Q: How does a small protein hold a surface that mixes positive charge, acid, greasy aromatic rings and a loop offering its backbone for hydrogen bonds? The surface belongs to a histidine kinase from Tenacibaculum, or to one domain of it, and the binder is a 71-residue minibinder.
The target sequence: MNKTICFLKEIKDYQIIIGFIITISGWVINNNYNKNRDRLNELNRIKNSYISNAYQNISFYATLHRHNVHTKDYFIKFENSLKDIQLYGTPNEIHLAKKLMNDLQKSSKEFKASFDPLLNELRTNLRKTYNLEVVKGNTFWIFDTKLWEKNIP
The starting binder: GKVFEYKIGDVTIELIEDDDNDYPEYIRFLTVLKDAEKGKENKFVRHFQELEDAKEQAKMAAKSYYYLKNQ

A model of the two together, with the target as the first chain:
Amino acid sequence: MNKTICFLKEIKDYQIIIGFIITISGWVINNNYNKNRDRLNELNRIKNSYISNAYQNISFYATLHRHNVHTKDYFIKFENSLKDIQLYGTPNEIHLAKKLMNDLQKSSKEFKASFDPLLNELRTNLRKTYNLEVVKGNTFWIFDTKLWEKNIP
Amino acid sequence: GKVFEYKIGDVTIELIEDDDNDYPEYIRFLTVLKDAEKGKENKFVRHFQELEDAKEQAKMAAKSYYYLKNQ
């Protein structure tokens, strides 16, 4: 009778310890899952931030180029955006960025440079990253009124 | 050849389709924006997947130019 009572107390103590271990293990597993998810989400946010900024700078430079407005500051922003595409872009985005830069080095009389394929590719891939519907048609631009007032020919 | 033209006041925009195209999924347009008031002409290339999108954006570009210069 006393051995049976002692044995039951040992089982109860063991059940309490096992319950504690299971609870702590659950907390550790859940915390590690959340940390890994948060890390991947942050990396994707950083990448998408650089590509989104590249899209905006390239869109703006395309407007300047169409109006024969050439400033060193905006070309540097455009060139840095092409570098960001080389770091964070897909192979097709990198290809289109390289082609655009090569075509810009050709004579303006040839009218080879085109911003539309690169911009459409950047937009499509960014929207897919956010699970947004793919949009058909080219992006359209609204002029920056401050730049328009100073630099429109 | 010229496939579209739009006029608003002294502003004209033209779309000229040509065959010199490096992008198979696209149609290449030489776009010509003219301002008769200022005697200016601006030429640039656009690529569109559909002609109707090109027409819509040409209209928007001409209207935006006209509106902004008359502010």
């Amino acid at each position: 009778m006393n051995k049976t009572i002692c044995f039951l107390k040992e089982i109860k103590d063991y059940q309490i310890i096992i319950g504690f271990i299971i609870t702590i293990s659950g907390w550790v597993i859940n915390n590690n899952y959340n940390k890994n998810r948060d890390r991947l989400n942050e990396l994707n946010r950083i990448k998408n931030s650089y590509i989104s900024n590249a899209y905006q700078n390239i869109s703006f430079y395309a407007t300047l180029h169409r109006h024969n407005v050439h400033t060193k500051d905006y070309f540097i922003k455009f060139e840095n955006s092409l570098k960001d595409i080389q770091l964070y872009g897909t192979p097709n985005e990198i290809h289109l960025a390289k082609k655009l830069m090569n075509d810009l080095q050709k004579s303006s009389k040839e009218f080879k440079a085109s911003f539309d394929p690169l911009l459409n590719e950047l937009r499509t891939n960014l929207r897919k990253t956010y699970n947004l519907e793919v949009v058909k048609g080219n992006t359209f631009w609204i002029f920056d009124t401050k730049l328009w007032e100073k630099n429109i020919p | 050849g010229k496939v579209f033209e739009y006029k608003i006041g002294d502003v004209t925009i033209e779309l000229i389709e040509d065959d010199d195209n490096d992008y198979p999924e696209y149609i290449r347009f030489l776009t010509v924006l003219k301002d008769a008031e200022k005697g200016k002409e601006n030429k640039f290339v656009r690529h569109f997947q559909e002609l109707e999108d090109a027409k819509e954006q040409a209209k928007m570009a001409a209207k935006s130019y006209y509106y902004l210069k008359n502010q």

A: By matching each patch with its opposite or its like. On the target, K99 and K112 call for acids, D116 calls for a base, and F111, F140, F143 and W148 call for nonpolar or aromatic partners. The starting binder is modelled with D20 and D22 facing the lysines, R46 facing D116, and a helix lying along the aromatic residues. Everything said here about structure or binding comes from computed predictions, not from measurement.

Q: Take D22E+L30A+R46Y+Q57E first. In the starting binder, loop residue D22 pairs with the target's K99, strand residue L30 packs against F111, R46 forms a salt bridge with D116, and helix residue Q57 hydrogen-bonds to the backbone of N138 and touches F140. After these mutations, is the predicted binding to the target going down?

A: Yes, it goes down, and by a large margin, so the starting binder stays the incumbent. The model no longer places this mutant on the site with confidence, so there are no new contacts to read. One plausible factor is that Y46 lacks the positive charge that pairs with D116, but four mutations arrive together and none can be singled out.

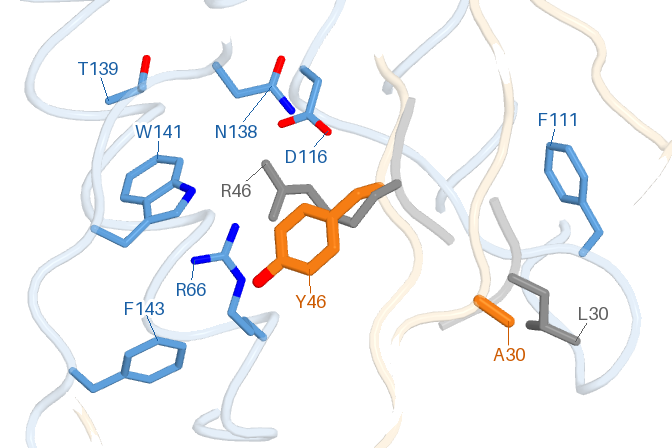
Close-up of R46Y and L30A, with the old side chains in gray, the new ones in orange and target residues including R66, F111 and D116 in blue. These views use one predicted model apiece and draw its polar contacts as dashes; the text follows the consensus of the predictions, so the two can differ.

Q: Next is K40N, on a strand. K40 has no steady contact with the target. How would you describe the impact of K40N on predicted binding?

A: Negligible, most likely; the incumbent stays. N40 makes no steady contact either. There are small shifts elsewhere: V45 gains S114, while R46 loses its packing on R66 and L68 its packing on W148. A side chain that touches nothing probably has little to lose.

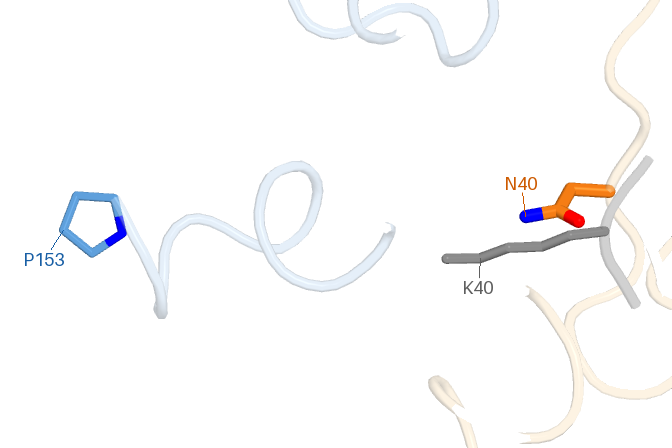
Close-up of K40N, with the target's P153.

Q: F48R changes a strand residue whose aromatic ring packs on the target's N138. Might the F48R variant be expected to bind the target more poorly?

A: Yes, much poorer binding is expected, and the incumbent stays. R48 still packs on N138, and the one listed loss is S64's contact with F143. Trading a nonpolar ring for a charged chain may be the cause, but the contacts alone don't explain so large a drop.

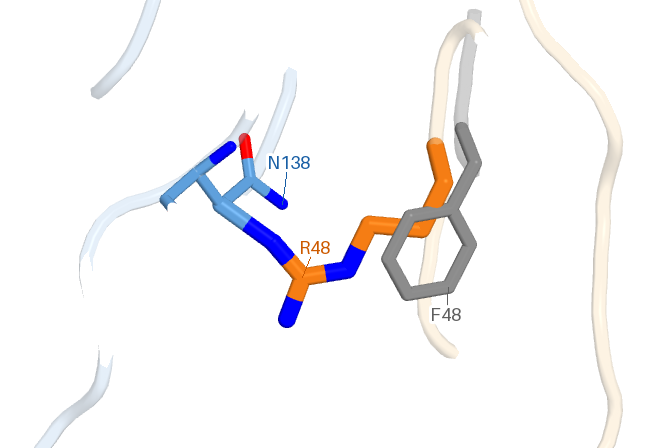
Close-up of F48R, with the target's N138.

Q: Now K38R+K43V+H47N+D53E. Loop residue K38 has no steady contact, and K43 packs on F111. H47, on the same strand as K43, hydrogen-bonds to S114 and packs on it, while its backbone bonds to D116 and N138. D53, on the helix, hydrogen-bonds to the backbone of N138. Characterise the predicted binding outcome.

A: Improved binding, so all four mutations carry forward in a new incumbent. R38 now packs on I152, and V43 touches nothing steadily. N47 keeps the hydrogen bonds and adds packing on P117. E53 keeps its bond to N138 and also packs on G137, perhaps because its side chain is longer. Elsewhere, R28 now bonds to the backbone of K112 and K40 to that of N151. The gain belongs to the group, not to any one member.

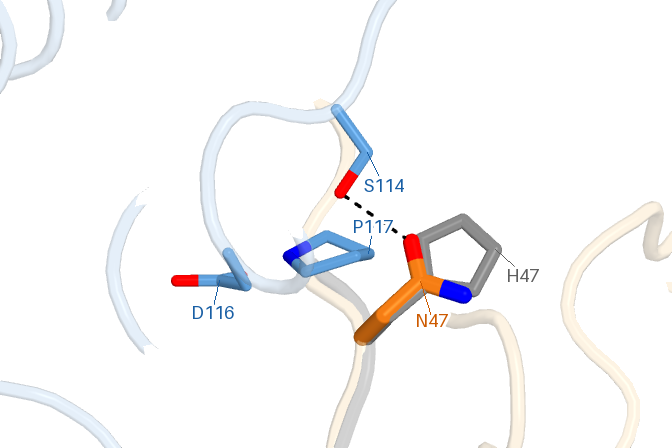
Close-up of H47N, with the target's S114, D116 and P117.

Q: On that incumbent, L30F+R38Y+Q57V+K69L. L30 currently has no steady contact, R38 packs on I152, Q57 bonds to the backbone of N138, and K69, near the helix end, only grazes W148. After these mutations, is the predicted binding going down?

A: Yes, it goes down sharply, and the incumbent stays. The model again finds no placement it trusts. V57 has a nonpolar side chain that cannot replace Q57's hydrogen bond, which may contribute, but the four effects can't be separated.

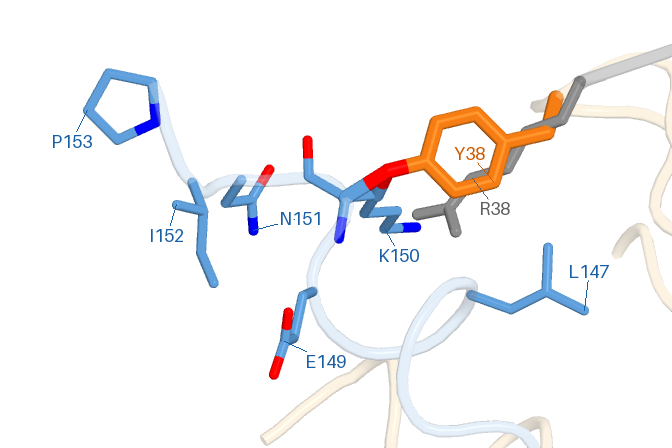
Close-up of R38Y, with target residues including I152 and P153.

Q: N42F+V43A+A58G+S64P touches two strand and two helix positions. N42 packs on H67 and S64 on F143; V43 and A58 have no steady contact. How would you describe the impact on predicted binding?

A: Negative, most likely, and the incumbent stays. F42 still packs on H67, A43 only brushes F111, and G58 touches nothing. P64 loses F143, which may be part of the cost. D20 gains a salt bridge with K112 and V45 gains packing on F111, yet the prediction is still worse. No single mutation can be blamed.

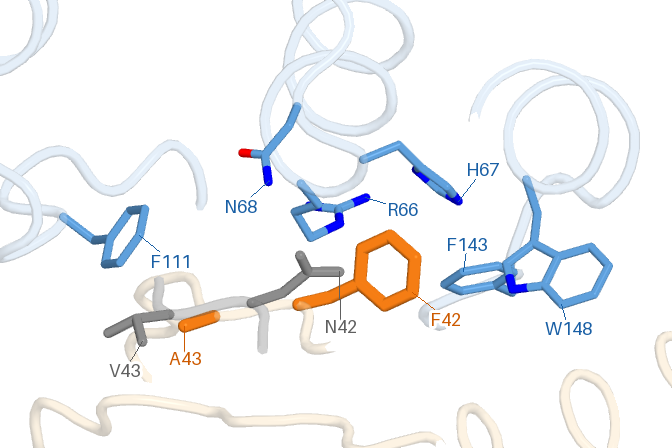
Close-up of N42F and V43A, with target residues including H67 and F111.

Q: Y26K+R28Q+R38F+K40I is next. Loop residue Y26 packs on P117 and hydrogen-bonds to N120. R28 bonds to the backbone of K112, R38 packs on I152, and K40 bonds to the backbone of N151 and packs on P153. Might this variant be expected to bind the target more poorly?

A: Yes, far poorer binding is expected, and the incumbent stays. No confident placement survives. Y26K exchanges an aromatic ring for a flexible charged chain, a likely poor match for P117, though the other three mutations may share the blame.

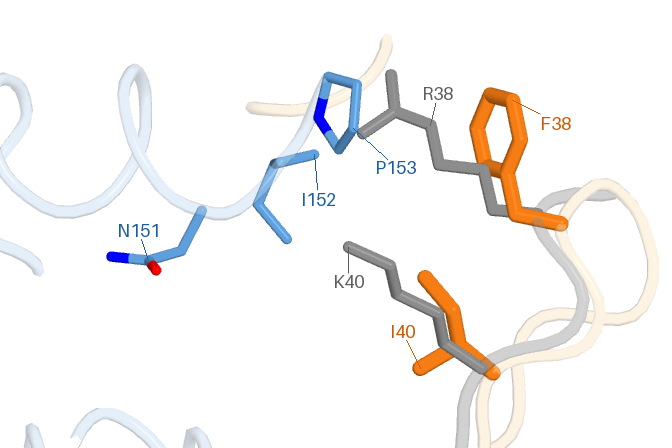
Close-up of K40I and R38F, laid onto the earlier design's pose, with the target's N151, I152 and P153.

Q: Consider Y26F+N42D+V45F+M60F. Y26 has the contacts just described, N42 packs on H67, V45 on K112 and S114, and helix residue M60 on F140. Characterise the predicted binding outcome.

A: Severely impaired binding; the incumbent stays. The placement is lost once more. F26 keeps the ring but lacks the hydroxyl, so it could not keep the hydrogen bond to N120. That may matter, but two added rings and a new acid arrive at the same time.

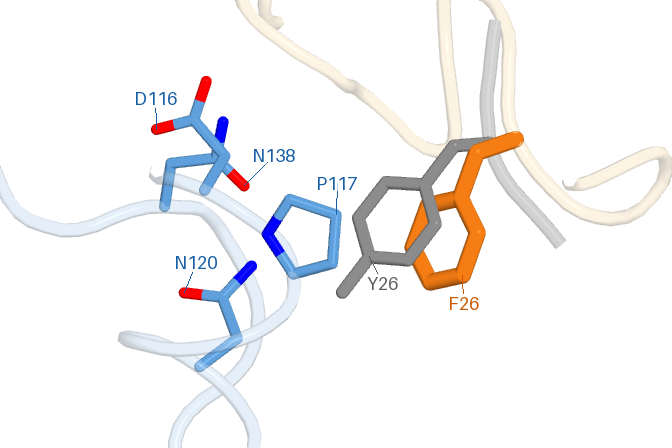
Close-up of Y26F, laid onto the earlier design's pose, with the target's D116, P117, N120 and N138.

Q: E53S stands alone. E53 packs on G137 and bonds to the backbone of N138. After this mutation, is the predicted binding going down?

A: Yes, it goes down, and the incumbent stays. S53 makes no steady contact, probably because its side chain is too short. R46 gains a bond to the backbone of T139, but R38 and Y65 lose I152, and K40 loses N151.

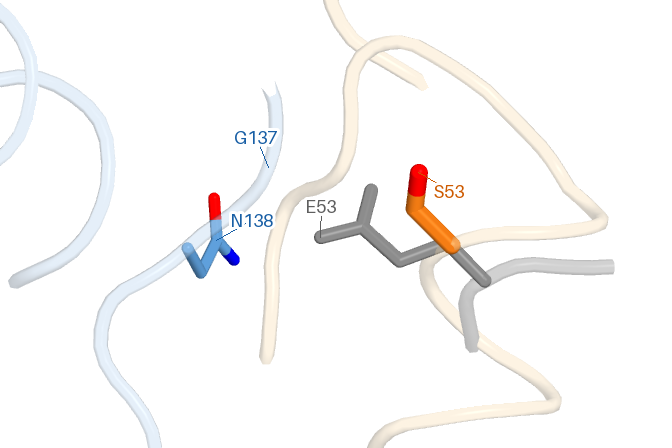
Close-up of E53S, with the target's G137 and N138.

Q: Q57F, also alone, replaces the helix residue that bonds to the backbone of N138. How would you describe its impact on predicted binding?

A: Negative, most likely, so the incumbent stays. F57 finds no steady contact and the whole pose shifts. R38 loses I152, K40 loses N151 and F44 loses W141. A phenylalanine side chain cannot form the hydrogen bond that Q57 made, which probably contributes.

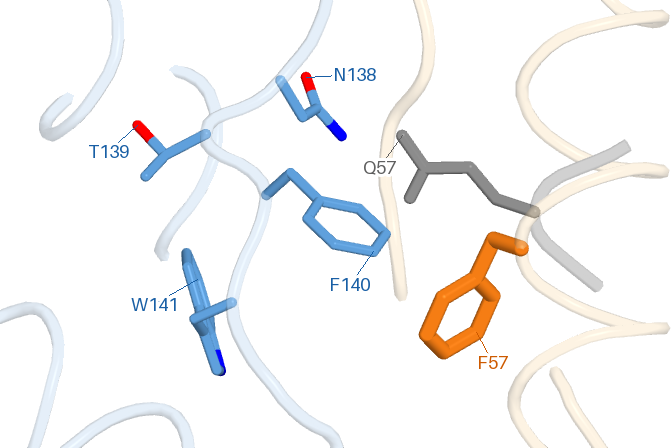
Close-up of Q57F, with the target's N138, T139, F140 and W141.

Q: Then Y23D+R38S+R46D+L68K. Loop residue Y23 packs on L96, K99 and P117, and R38 on I152. R46 pairs with D116, and L68 packs on F143 and W148 from the helix. Might this variant be expected to bind the target more poorly?

A: Yes, much poorer binding is expected, and the incumbent stays. There is no trustworthy placement. D46 would set an acid against the target's own acid, D116, a likely source of repulsion, although the combination hides each mutation's share.

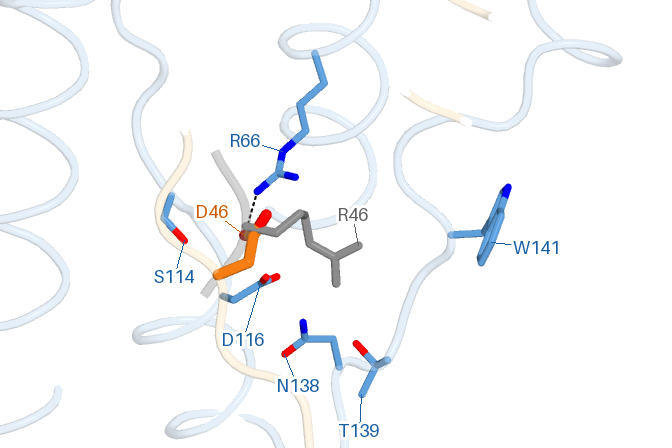
Close-up of R46D, with target residues including R66, S114 and D116.

Q: R28Q now comes by itself. R28 sits on a strand and bonds to the backbone of K112. Characterise the predicted binding outcome of R28Q.

A: Improved binding, and R28Q joins the incumbent. Q28 has no steady contact, yet D18 and D20 now both form salt bridges with K112, and L30 packs on F111. R38 loses I152, K40 loses N151 and V45 loses S114. Removing a positive charge beside K112 may leave that lysine freer to pair with the acids. As a single mutation, R28Q can take the credit.

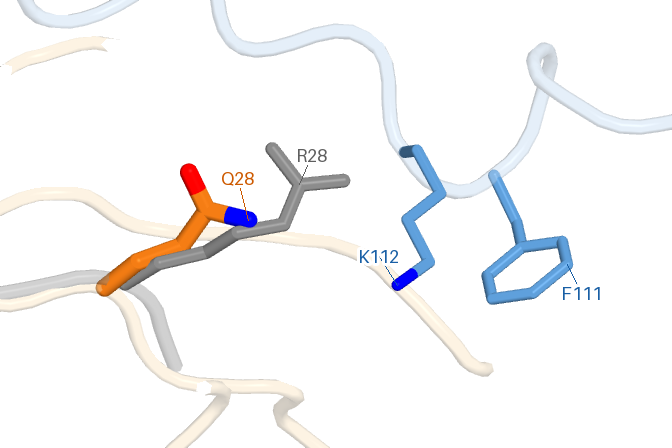
Close-up of R28Q, with the target's F111 and K112.

Q: N47H restores the starting residue. N47 hydrogen-bonds to S114 and packs on P117, and its backbone bonds to D116 and N138. After this mutation, is the predicted binding going down?

A: No, it stays level, and the incumbent keeps N47. H47 retains all those contacts and adds packing on S114. D18 loses its salt bridge with K112, and D22 comes near the like-charged D103. Both side chains are polar and can hydrogen-bond to S114, which may be why they are interchangeable.

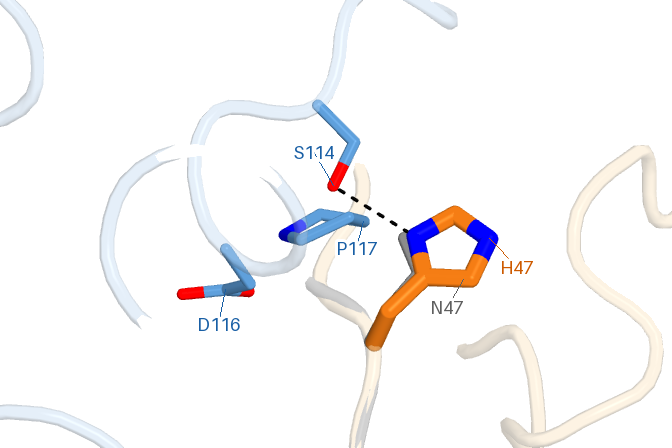
Close-up of N47H, with the target's S114, D116 and P117.

Q: M60R puts a charge where M60 packs on F140. How would you describe its impact on predicted binding?

A: Negligible, most likely; the incumbent stays. R60 only skims F140 and W141, and N47 loses P117. In return, E53 packs on N138 and Q57 bonds to the backbone of T139. These small gains may offset the losses.

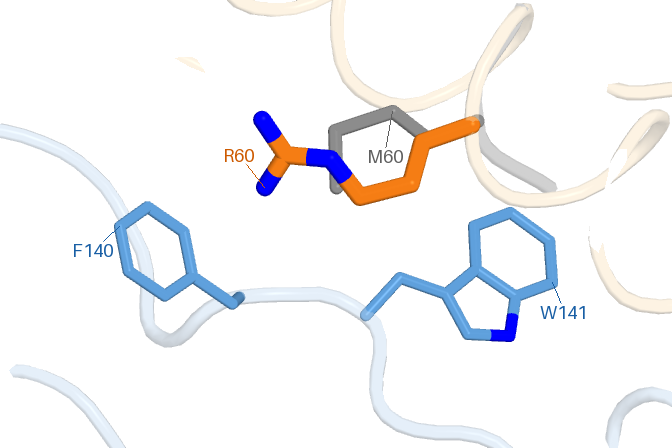
Close-up of M60R, with the target's F140 and W141.

Q: I27L is a strand mutation at a residue with no steady contact. Might it be expected to bind the target more poorly?

A: No; binding should be similar, and the incumbent stays. L27 touches nothing steadily either, though Q57 gains a bond to the backbone of T139. The two side chains are nonpolar and alike in size, so little probably changes.

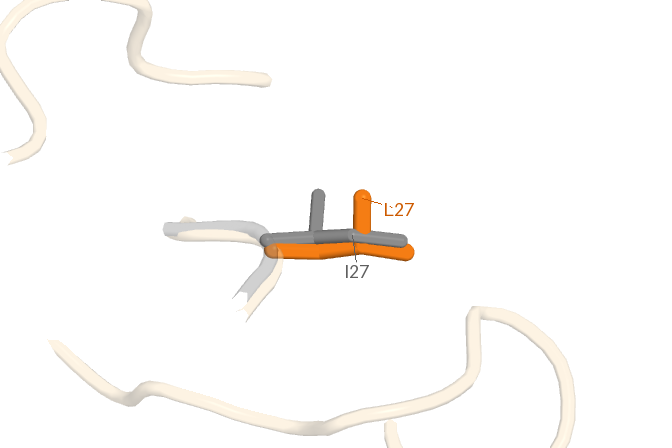
Close-up of I27L, with no target residue close enough to be drawn.

Q: L68I makes a similar swap in the helix, where L68 packs on F143 and W148 and its backbone bonds to W148. Characterise the predicted binding outcome.

A: Unchanged binding, and the incumbent stays. I68 still packs on both aromatic residues but loses the backbone bond to W148, while Q57 gains one to the backbone of T139. Equal size and greasiness likely keep the packing intact.

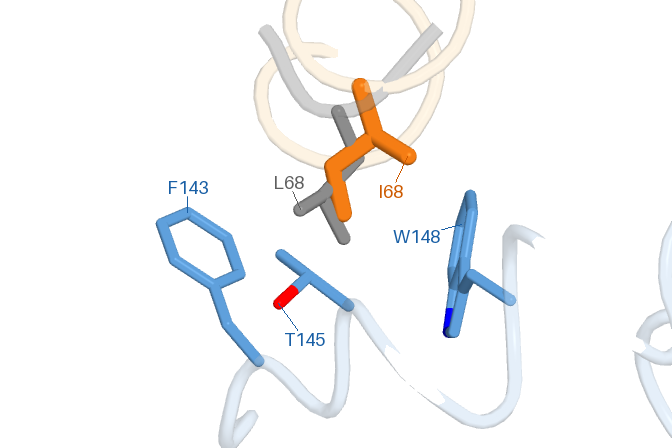
Close-up of L68I, with the target's F143, T145 and W148.

Q: R46S isolates the strand arginine that pairs with D116 and packs on it and on R66. After this mutation, is the predicted binding going down?

A: Yes, it goes down, and the incumbent stays. S46 only grazes S114, D116 and W141. L33 gains F143 and W148, and R38 gains a salt bridge with E149 but loses the backbone of P153; N42 loses H67 and L68 loses F143. Losing the charge that pairs with D116 is the likely reason.

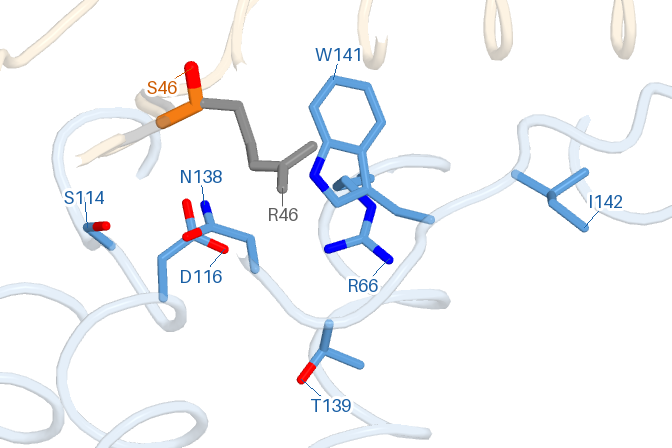
Close-up of R46S, with target residues including R66, S114 and D116.

Q: Finally, Q28R+R38K+Q49E+E53D. Q28 has no steady contact, and R38 bonds to the backbone of P153. Loop residue Q49 grazes K136, and E53 packs on G137 and bonds to the backbone of N138. How would you describe the impact on predicted binding?

A: Negative, most likely, so the incumbent stands. R28 bonds to the backbone of K112 again, K38 touches nothing steadily, and E49 grazes G137. D53 keeps N138 but loses G137. D18 loses K112, N42 loses H67, and V45 loses its backbone bond with F111. The positive charge returning beside K112 may contribute, but the mutations aren't separated.

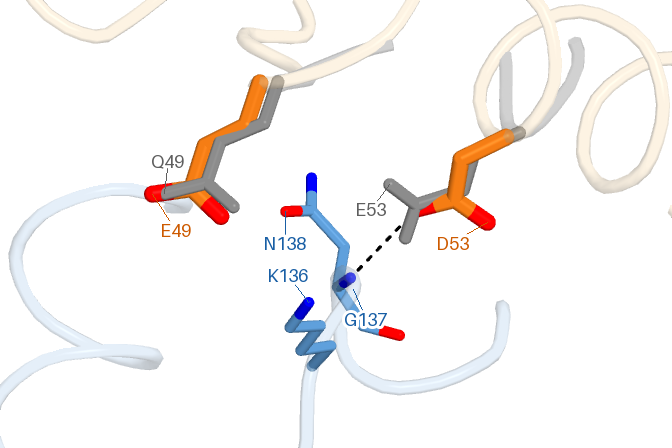
Close-up of E53D and Q49E, with the target's K136, G137 and N138.

Q: Which design ends up as the overall best?

A: The one carrying K38R, K43V, H47N, D53E and R28Q, predicted to bind better than the start.
The final binder: GKVFEYKIGDVTIELIEDDDNDYPEYIQFLTVLKDAERGKENVFVRNFQELEEAKEQAKMAAKSYYYLKNQ

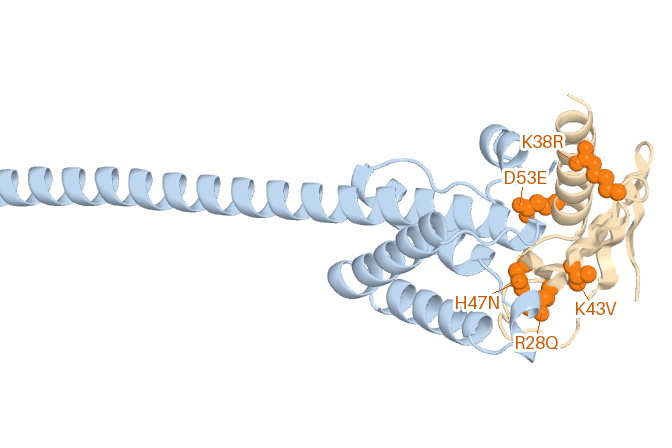
The whole final complex, with the target in pale blue, the binder in pale orange and the side chains that differ from the start as orange spheres.

Q: So what does this target want from a binder?

A: The predictions favor a positive charge at 46, facing D116: serine alone is worse there, and the groups containing tyrosine or aspartate fail badly. They favor glutamate at 53, long enough to reach G137 and N138; serine alone is worse, and aspartate appears only in weaker designs. Glutamine suits 57, where phenylalanine alone is worse, and the aromatic F48 should not become arginine.

Near K112, keep acids at 18 and 20 and avoid a positive charge at 28. Position 68 accepts leucine or isoleucine against F143 and W148; lysine there is seen only in a failed group. Y23 and Y26 look valuable for their packing around P117, but they were changed only alongside other residues, so that advice is tentative.

There is freedom at 47, where asparagine and histidine are predicted to be equivalent, at 60 for methionine or arginine, and at 27 for isoleucine or leucine. K40N was also neutral, though only in the starting binder.